User: The target is a bacterial DUF4085 family protein: MINRIYQNKLGVTKFNKYFSYLKDIRDEIDPYIYEFFSDERKYQLRGEKTLHDSWIQDFKISRELKTVENTNSSIELRLLLADWENVLILNYYDAFFEKIPLEIFDEQHLQNDLLVHELQWDQQTKRYRHIICFDNDVDLVINFAAFKYSYINAKQI

The starting nanobody, numbered sequentially like the target, is: QVQLVESVGGLVQPGDSLRLSCAASGPDFDMYAFAWFRQVPGKEREFVSHIRASGRTKYADSVEGRFTISRDSAKRTVYLQMNTLAPEDTAAYYCAAGQGYVRNYREPESYTSWGQGTLVTVSS

The predicted pose of the binder on its target:
Amino acid sequence: MINRIYQNKLGVTKFNKYFSYLKDIRDEIDPYIYEFFSDERKYQLRGEKTLHDSWIQDFKISRELKTVENTNSSIELRLLLADWENVLILNYYDAFFEKIPLEIFDEQHLQNDLLVHELQWDQQTKRYRHIICFDNDVDLVINFAAFKYSYINAKQI
Amino acid sequence: QVQLVESVGGLVQPGDSLRLSCAASGPDFDMYAFAWFRQVPGKEREFVSHIRASGRTKYADSVEGRFTISRDSAKRTVYLQMNTLAPEDTAAYYCAAGQGYVRNYREPESYTSWGQGTLVTVSS
């Protein structure tokens, strides 16, 4: 699960190990992915760009057949941001859910707030993991090879 | 470290309103999430309400629609507006603070700073 974003002995969430890790892998990963995940604004308690306190608005899994025995999937995750006016769209390519708990589909849990999130790079497989932690112990884990994002105004939907 | 001091509670009649305040001293008020808990003697502390740094609020089912939590960064104060009070709301009320990324907001263990508590009595 997340391991570089951590709580110290006083219960304070710390990001220093995580941002240092991202800097260490910077030359190994896609610069576009690095720029998104190393932007501290994506983690702030308040702000227009933060994923903090967003809700899952919806998600979509799309599959395409590349060969008889091999398929390639994309995931689109839409986050309604804490300002209730903007949506962050995350597009993951060549992607799958490593973990998607059944609770995420429960109406009582649809309003779980996103707390923190962490990128992990696997040098052996050349793949990324996006670990997204919500309140009440609900976590989402997406494994992927490529990534794009955009911010849109919720009224445009 | 943040230090928390609740306002004086009170004795009220059923149906009355009461507003509690919690003064937060120390650095970085905007980095904290805050909560209200209450406790009846002989029982465990019960979650009442939570407010994040973003202003997002959460409520226990028993108080939703009647209670409102708010925060004021300029005054470094958290409020609990309690409307339509009933005898079952009688308890010691505690203000709590935790790192703004509080995951299990309903659990007292998620909070690192606590006020001394203030008694609210709703007569029967």

Advisor: All structures and outcomes here are computed predictions, with no experiment behind them.

User: I'm tempted to drop R56Y/R103Y from the panel. Would that mean missing a better binder?

Advisor: No, drop it; predicted binding falls sharply. In the parent sequence, Arg56 in CDR2 forms a salt bridge with target Asp113, and Arg103 in CDR3 pairs with target Asp137 and Asp139. Tyrosine lacks the charge for these interactions, but the mutant cannot be placed reliably on the target, so the cause is uncertain.

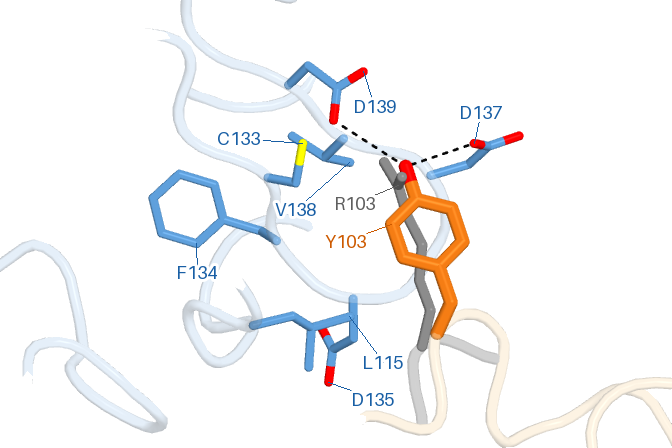
R103Y near target Leu115, Asp137 and Asp139, with the old side chain gray, the new one orange and target residues blue. The close-ups each come from a single predicted structure, whose polar contacts are dashed; the text follows the consensus of the predictions, so the two can differ.

User: Does A53N/R103H strengthen the binder's hold on the target?

Advisor: No, predicted binding stays roughly where it was. Asn53 in CDR2 rests against target Leu45, as alanine does. His103 still touches target Leu115 but gives up arginine's salt bridges and its hydrogen bonds to the target backbone. The contacts don't explain why that costs so little. The parent sequence stays.

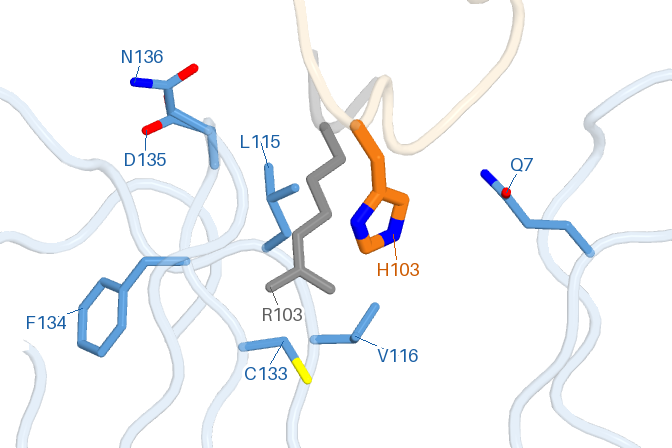
R103H near target Leu115, Phe134 and Asn136.

User: Should R52H/Y101L be considered a downgrade from the parent sequence?

Advisor: Yes, a large predicted downgrade, with no dependable binding pose. The binder's Arg52, in CDR2, pairs with target Asp53, Asp113 and Asp135. Its Tyr101, in CDR3, lies against target Thr13, Phe15, Leu45, His52 and Val116 and hydrogen-bonds to the Tyr43 backbone. Leucine has neither ring nor hydroxyl, which may matter, though the mutations can't be separated.

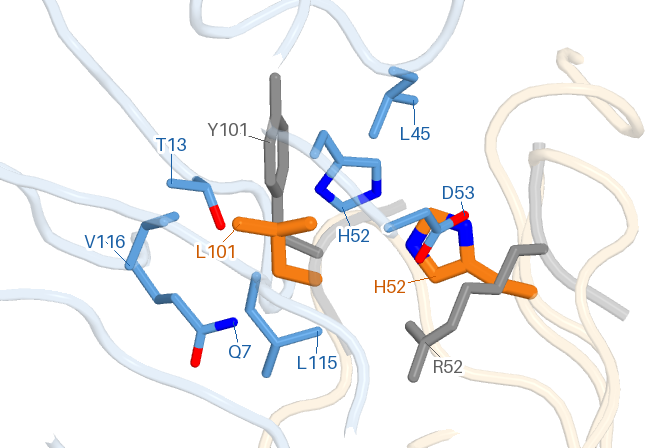
Y101L and R52H near target Leu45, His52 and Asp53.

User: Does A53G/R103Q weaken binding?

Advisor: Yes, it is predicted to. The binder's Gly53 trades packing on target Leu45 for a backbone hydrogen bond to Arg46. Gln103 keeps the hydrogen bonds to target Phe134 and Asn136 but loses the salt bridges. The histidine mutant loses those too without harm, so charge alone seems an incomplete explanation; the lost Leu45 contact may contribute.

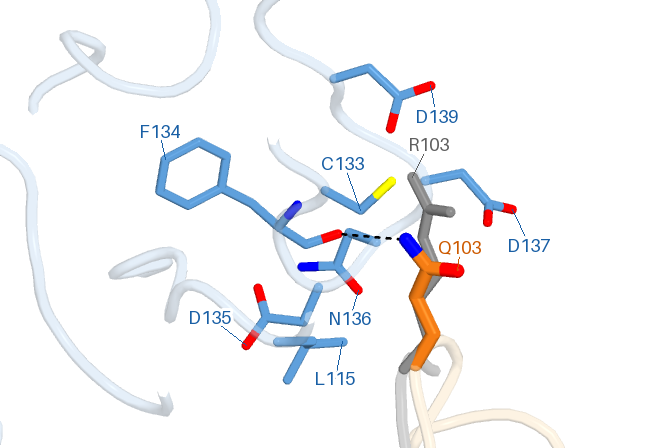
R103Q near target Phe134, Asn136, Asp137 and Asp139.

User: If S54R/Y101A were the only difference from the parent sequence, would binding remain the same?

Advisor: No, it is expected to drop steeply, and no convincing complex emerges. Ser54 in CDR2 hydrogen-bonds to target Asp53, where arginine may be too bulky. Alanine at binder position 101 removes the ring that fills the target's largely nonpolar pocket. Either could be responsible.

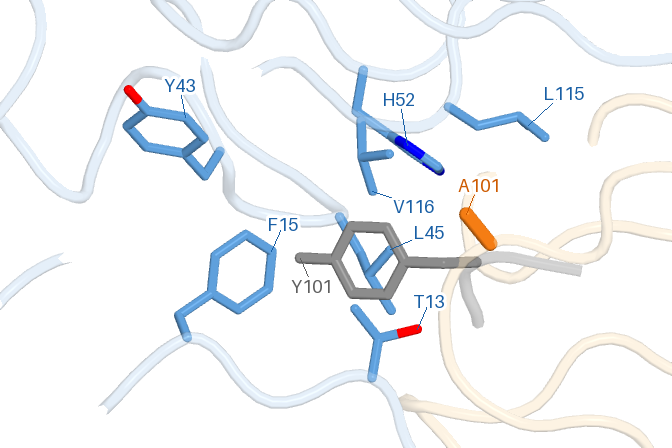
Y101A near target Phe15, Tyr43, Leu45 and His52.

User: State whether V102I/Y105H is favourable or unfavourable for binding.

Advisor: Favourable, by prediction, and this mutant becomes the parent sequence. In CDR3, Tyr105 only leans on target Asp135, whereas His105 also hydrogen-bonds to it through both side chain and backbone. Ile102, like valine, just grazes the target. The new bonds plausibly outweigh the loss of binder Lys58's salt bridge to Asp135, although neither mutation is tested alone.

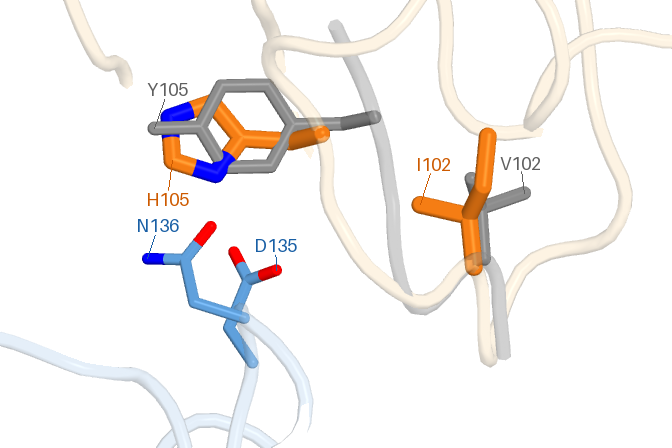
Y105H and V102I near target Asp135 and Asn136.

User: Would dropping N104D mean missing a better binder?

Advisor: No, drop it; predicted binding declines. Asn104 in CDR3 hydrogen-bonds to the side chain and backbone of target Asp137. Aspartate instead sets a negative charge beside that acid, and neighbouring His105 loses its side-chain hold on target Asp135. Repulsion is the likely cause, despite new salt bridges elsewhere.

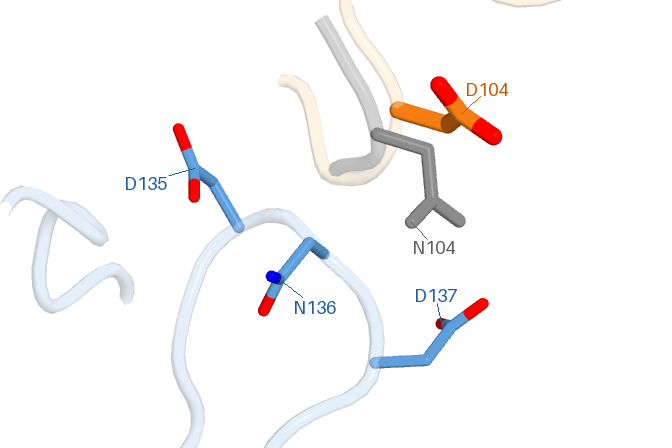
N104D near target Asp135, Asn136 and Asp137.

User: Does N104R strengthen binding?

Advisor: No, modelled binding hardly moves. Arg104 packs against target Asp137 and forms a salt bridge with it, but gives up asparagine's hydrogen bonds, perhaps an even trade. The parent sequence keeps Asn104.

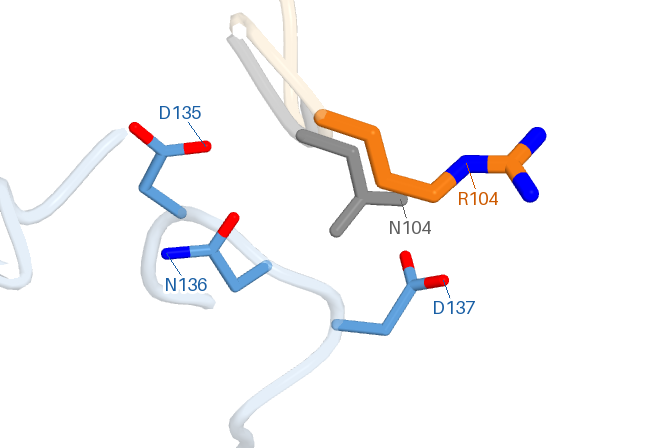
N104R near target Asp135, Asn136 and Asp137.

User: Is Q99E a downgrade from the parent sequence?

Advisor: No, a predicted upgrade, and it is carried forward. Gln99 in CDR3 touches target Val12 and hydrogen-bonds to Thr13. Glu99 keeps these contacts, packs on Thr13, and adds hydrogen bonds to Gln7 and the Thr13 backbone. A carboxylate is a strong acceptor, which probably suits the donors along this target strand.

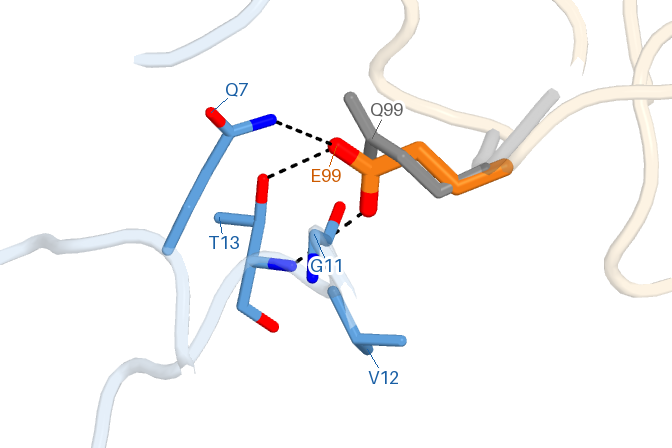
Q99E near target Gln7, Val12 and Thr13.

User: Does R52S weaken binding?

Advisor: No, predicted binding looks unaffected. The binder's Ser52 replaces arginine's salt bridges to target Asp53, Asp113 and Asp135 with a hydrogen bond to Asp53, while binder Ala53 gains a backbone bond to target Arg46. Those salt bridges seem less important than they look, but with no gain the parent sequence retains Arg52.

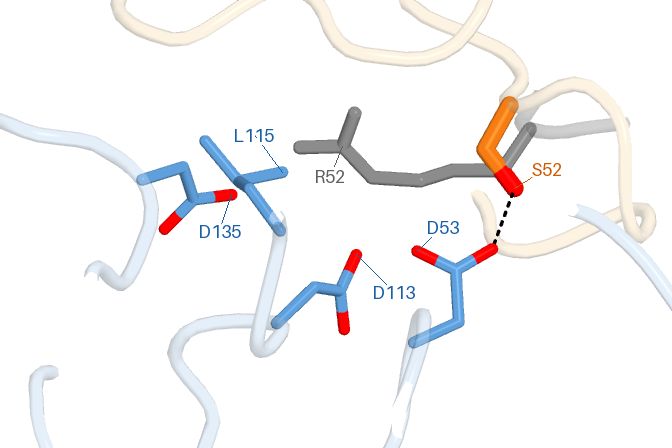
R52S near target Asp53, Asp113 and Asp135.

User: With E99G/N104Q as the only difference, would binding remain the same?

Advisor: No, it is predicted to decrease greatly. Gly99 has no lasting contact with the target, abandoning glutamate's bonds to Gln7 and Thr13. Gln104 hydrogen-bonds to target Asp137 as asparagine does, so the loss at position 99 is the likelier cause.

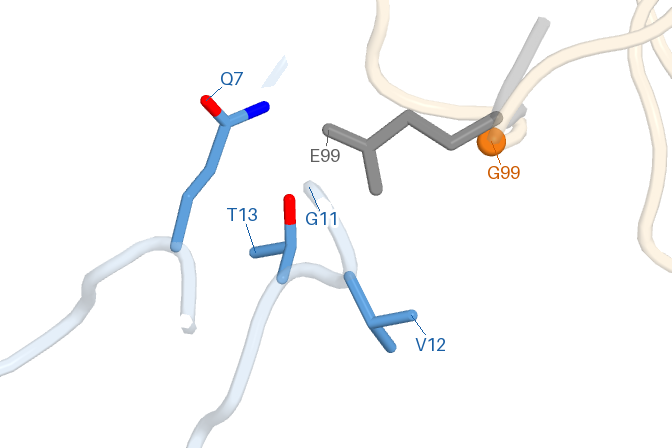
E99G near target Gln7, Val12 and Thr13.

User: Is Y101R/N104T favourable or unfavourable?

Advisor: Unfavourable in the prediction. Arg101 keeps most of tyrosine's contacts, including the bond to the target's Tyr43 backbone, but misses Val116. Thr104 only brushes target Asp137, without a hydrogen bond, and binder Arg56 loses its salt bridge to target Asp113. Several modest losses may add up.

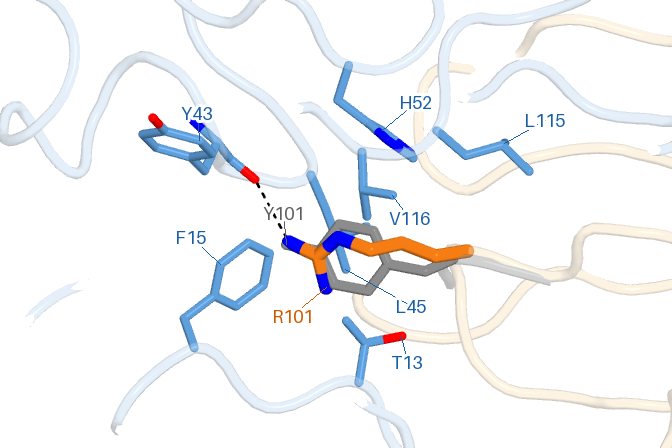
Y101R near target Phe15, Tyr43, His52 and Val116.

User: I'm tempted to drop G100E/R103K. Would I miss a better binder?

Advisor: No, drop it; computed binding is far weaker. Gly100 in CDR3 skims target Leu45 and His52. Glu100 packs against them and hydrogen-bonds to His52, but brings its charge close to target Asp53. Lys103 preserves arginine's salt bridges, so that repulsion is the stronger suspect, along with lost CDR2 contacts to target Leu45 and Asp113.

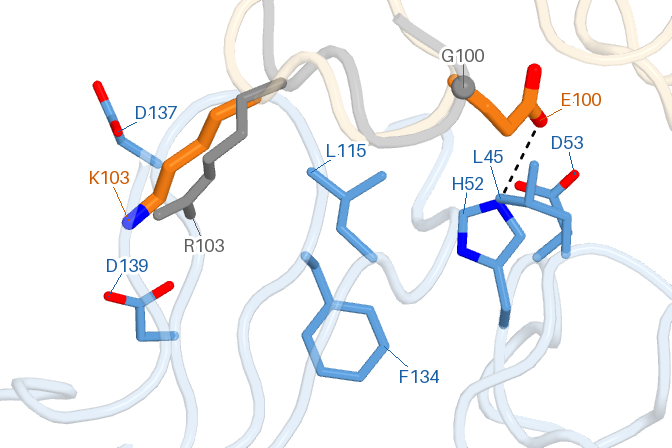
R103K and G100E near target His52, Asp53, Asp137 and Asp139.

User: Does A53D/E99T strengthen the binder's hold?

Advisor: No, predicted binding gets much weaker. The binder's new Asp53 still touches target Leu45 and gains hydrogen bonds to Arg46 and His52, but sits near the target's own Asp53. The shorter Thr99 keeps only a hydrogen bond to target Thr13. Charge repulsion and lost reach may both contribute.

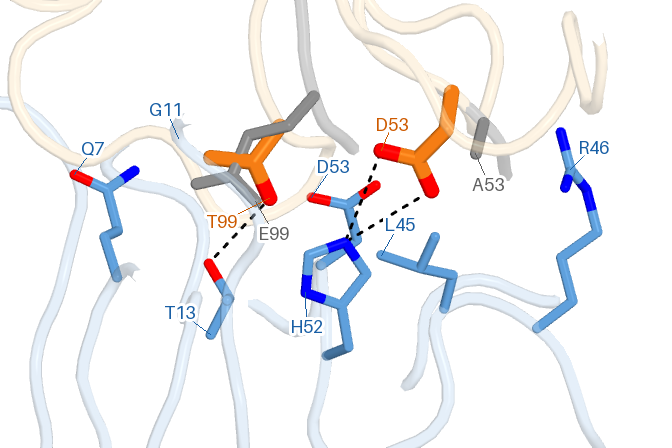
E99T and A53D near target Gln7, Thr13, His52 and Asp53.

User: Should R52L/G100R count as a downgrade?

Advisor: Yes, a severe one by prediction, with no trustworthy pose. Serine shows that binder position 52 can do without its charge, but leucine cannot hydrogen-bond to the target's aspartates either. Arginine replacing Gly100 may also crowd target Leu45 and His52. Both explanations are tentative.

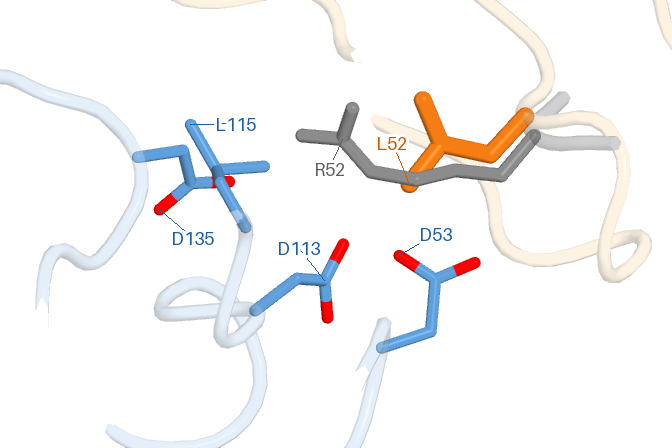
R52L near target Asp53, Asp113 and Asp135.

User: Does S54Y/Y101H weaken binding?

Advisor: Yes, substantially, according to the model. The binder's Tyr54 loses serine's hydrogen bond to target Asp53 and lies against Arg46, Ala82 and Asp83 instead. His101 keeps tyrosine's packing but not its bond to the target's Tyr43 backbone. The missing hydrogen bonds plausibly account for the decline.

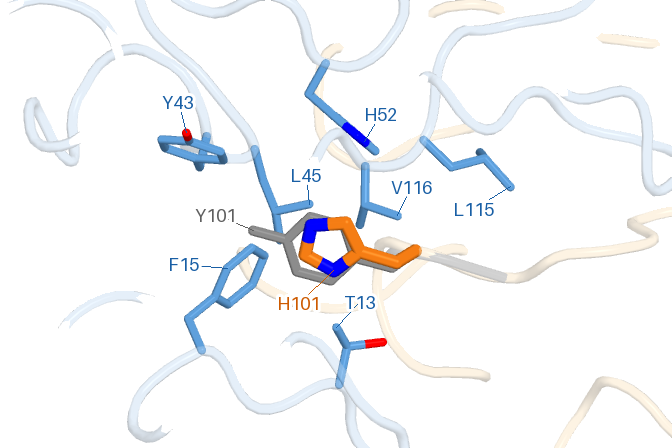
Y101H near target Phe15, Tyr43, Leu45 and His52.

User: If N104R/S110K were the only difference, would binding remain the same?

Advisor: No, it is predicted to increase, and both mutations are kept. Where Asn104 hydrogen-bonds to target Asp137, Arg104 forms a salt bridge, packs on Asn136 and Asp137, and bonds to Asp135 through its backbone. Binder Arg103 loses its backbone bond to Asn136. Position 110 in CDR3 makes no stable target contact as serine or lysine. Since N104R alone is neutral in the earlier parent sequence, the gain can't be assigned to either mutation.

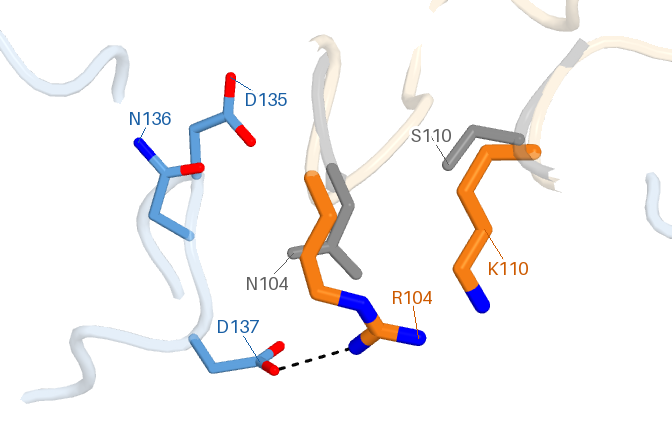
N104R and S110K near target Asp135, Asn136 and Asp137.

User: Which design comes out best, and what does this target want?

Advisor: The best carries Q99E/V102I/N104R/Y105H/S110K, with a confidently modelled interface and far better predicted binding than the start: QVQLVESVGGLVQPGDSLRLSCAASGPDFDMYAFAWFRQVPGKEREFVSHIRASGRTKYADSVEGRFTISRDSAKRTVYLQMNTLAPEDTAAYYCAAGEGYIRRHREPEKYTSWGQGTLVTVSS

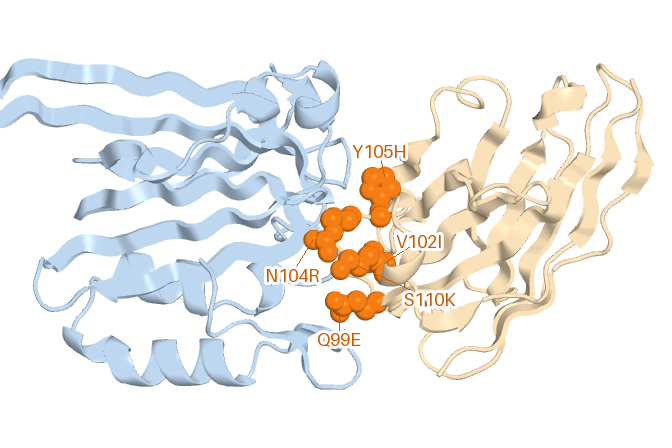
The final complex, with the target pale blue, the binder pale orange and side chains that differ from the start as orange spheres.

The predictions favor a CDR3 with glutamate at 99, accepting hydrogen bonds from target Gln7 and Thr13, and tyrosine at 101, filling the pocket around Phe15 and Leu45 while reaching the Tyr43 backbone. Facing the target's acidic Asp135, Asp137 and Asp139, they favor positive or hydrogen-bonding side chains: Arg103, Arg104 and His105. In CDR2, the best design keeps small Ala53 against target Leu45, Ser54 bonded to target Asp53, and Arg56 and Lys58 paired with Asp113. Not every salt bridge appears essential, since binder position 52 tolerates serine and 103 tolerates histidine alongside A53N.

The predictions disfavor acids near the target's aspartates, at binder positions 53, 100 and 104. They also disfavor shortening Glu99, replacing Tyr101, and adding bulk at 54 or 100. Apart from N104D, those warnings come from paired mutations, so each is an inference.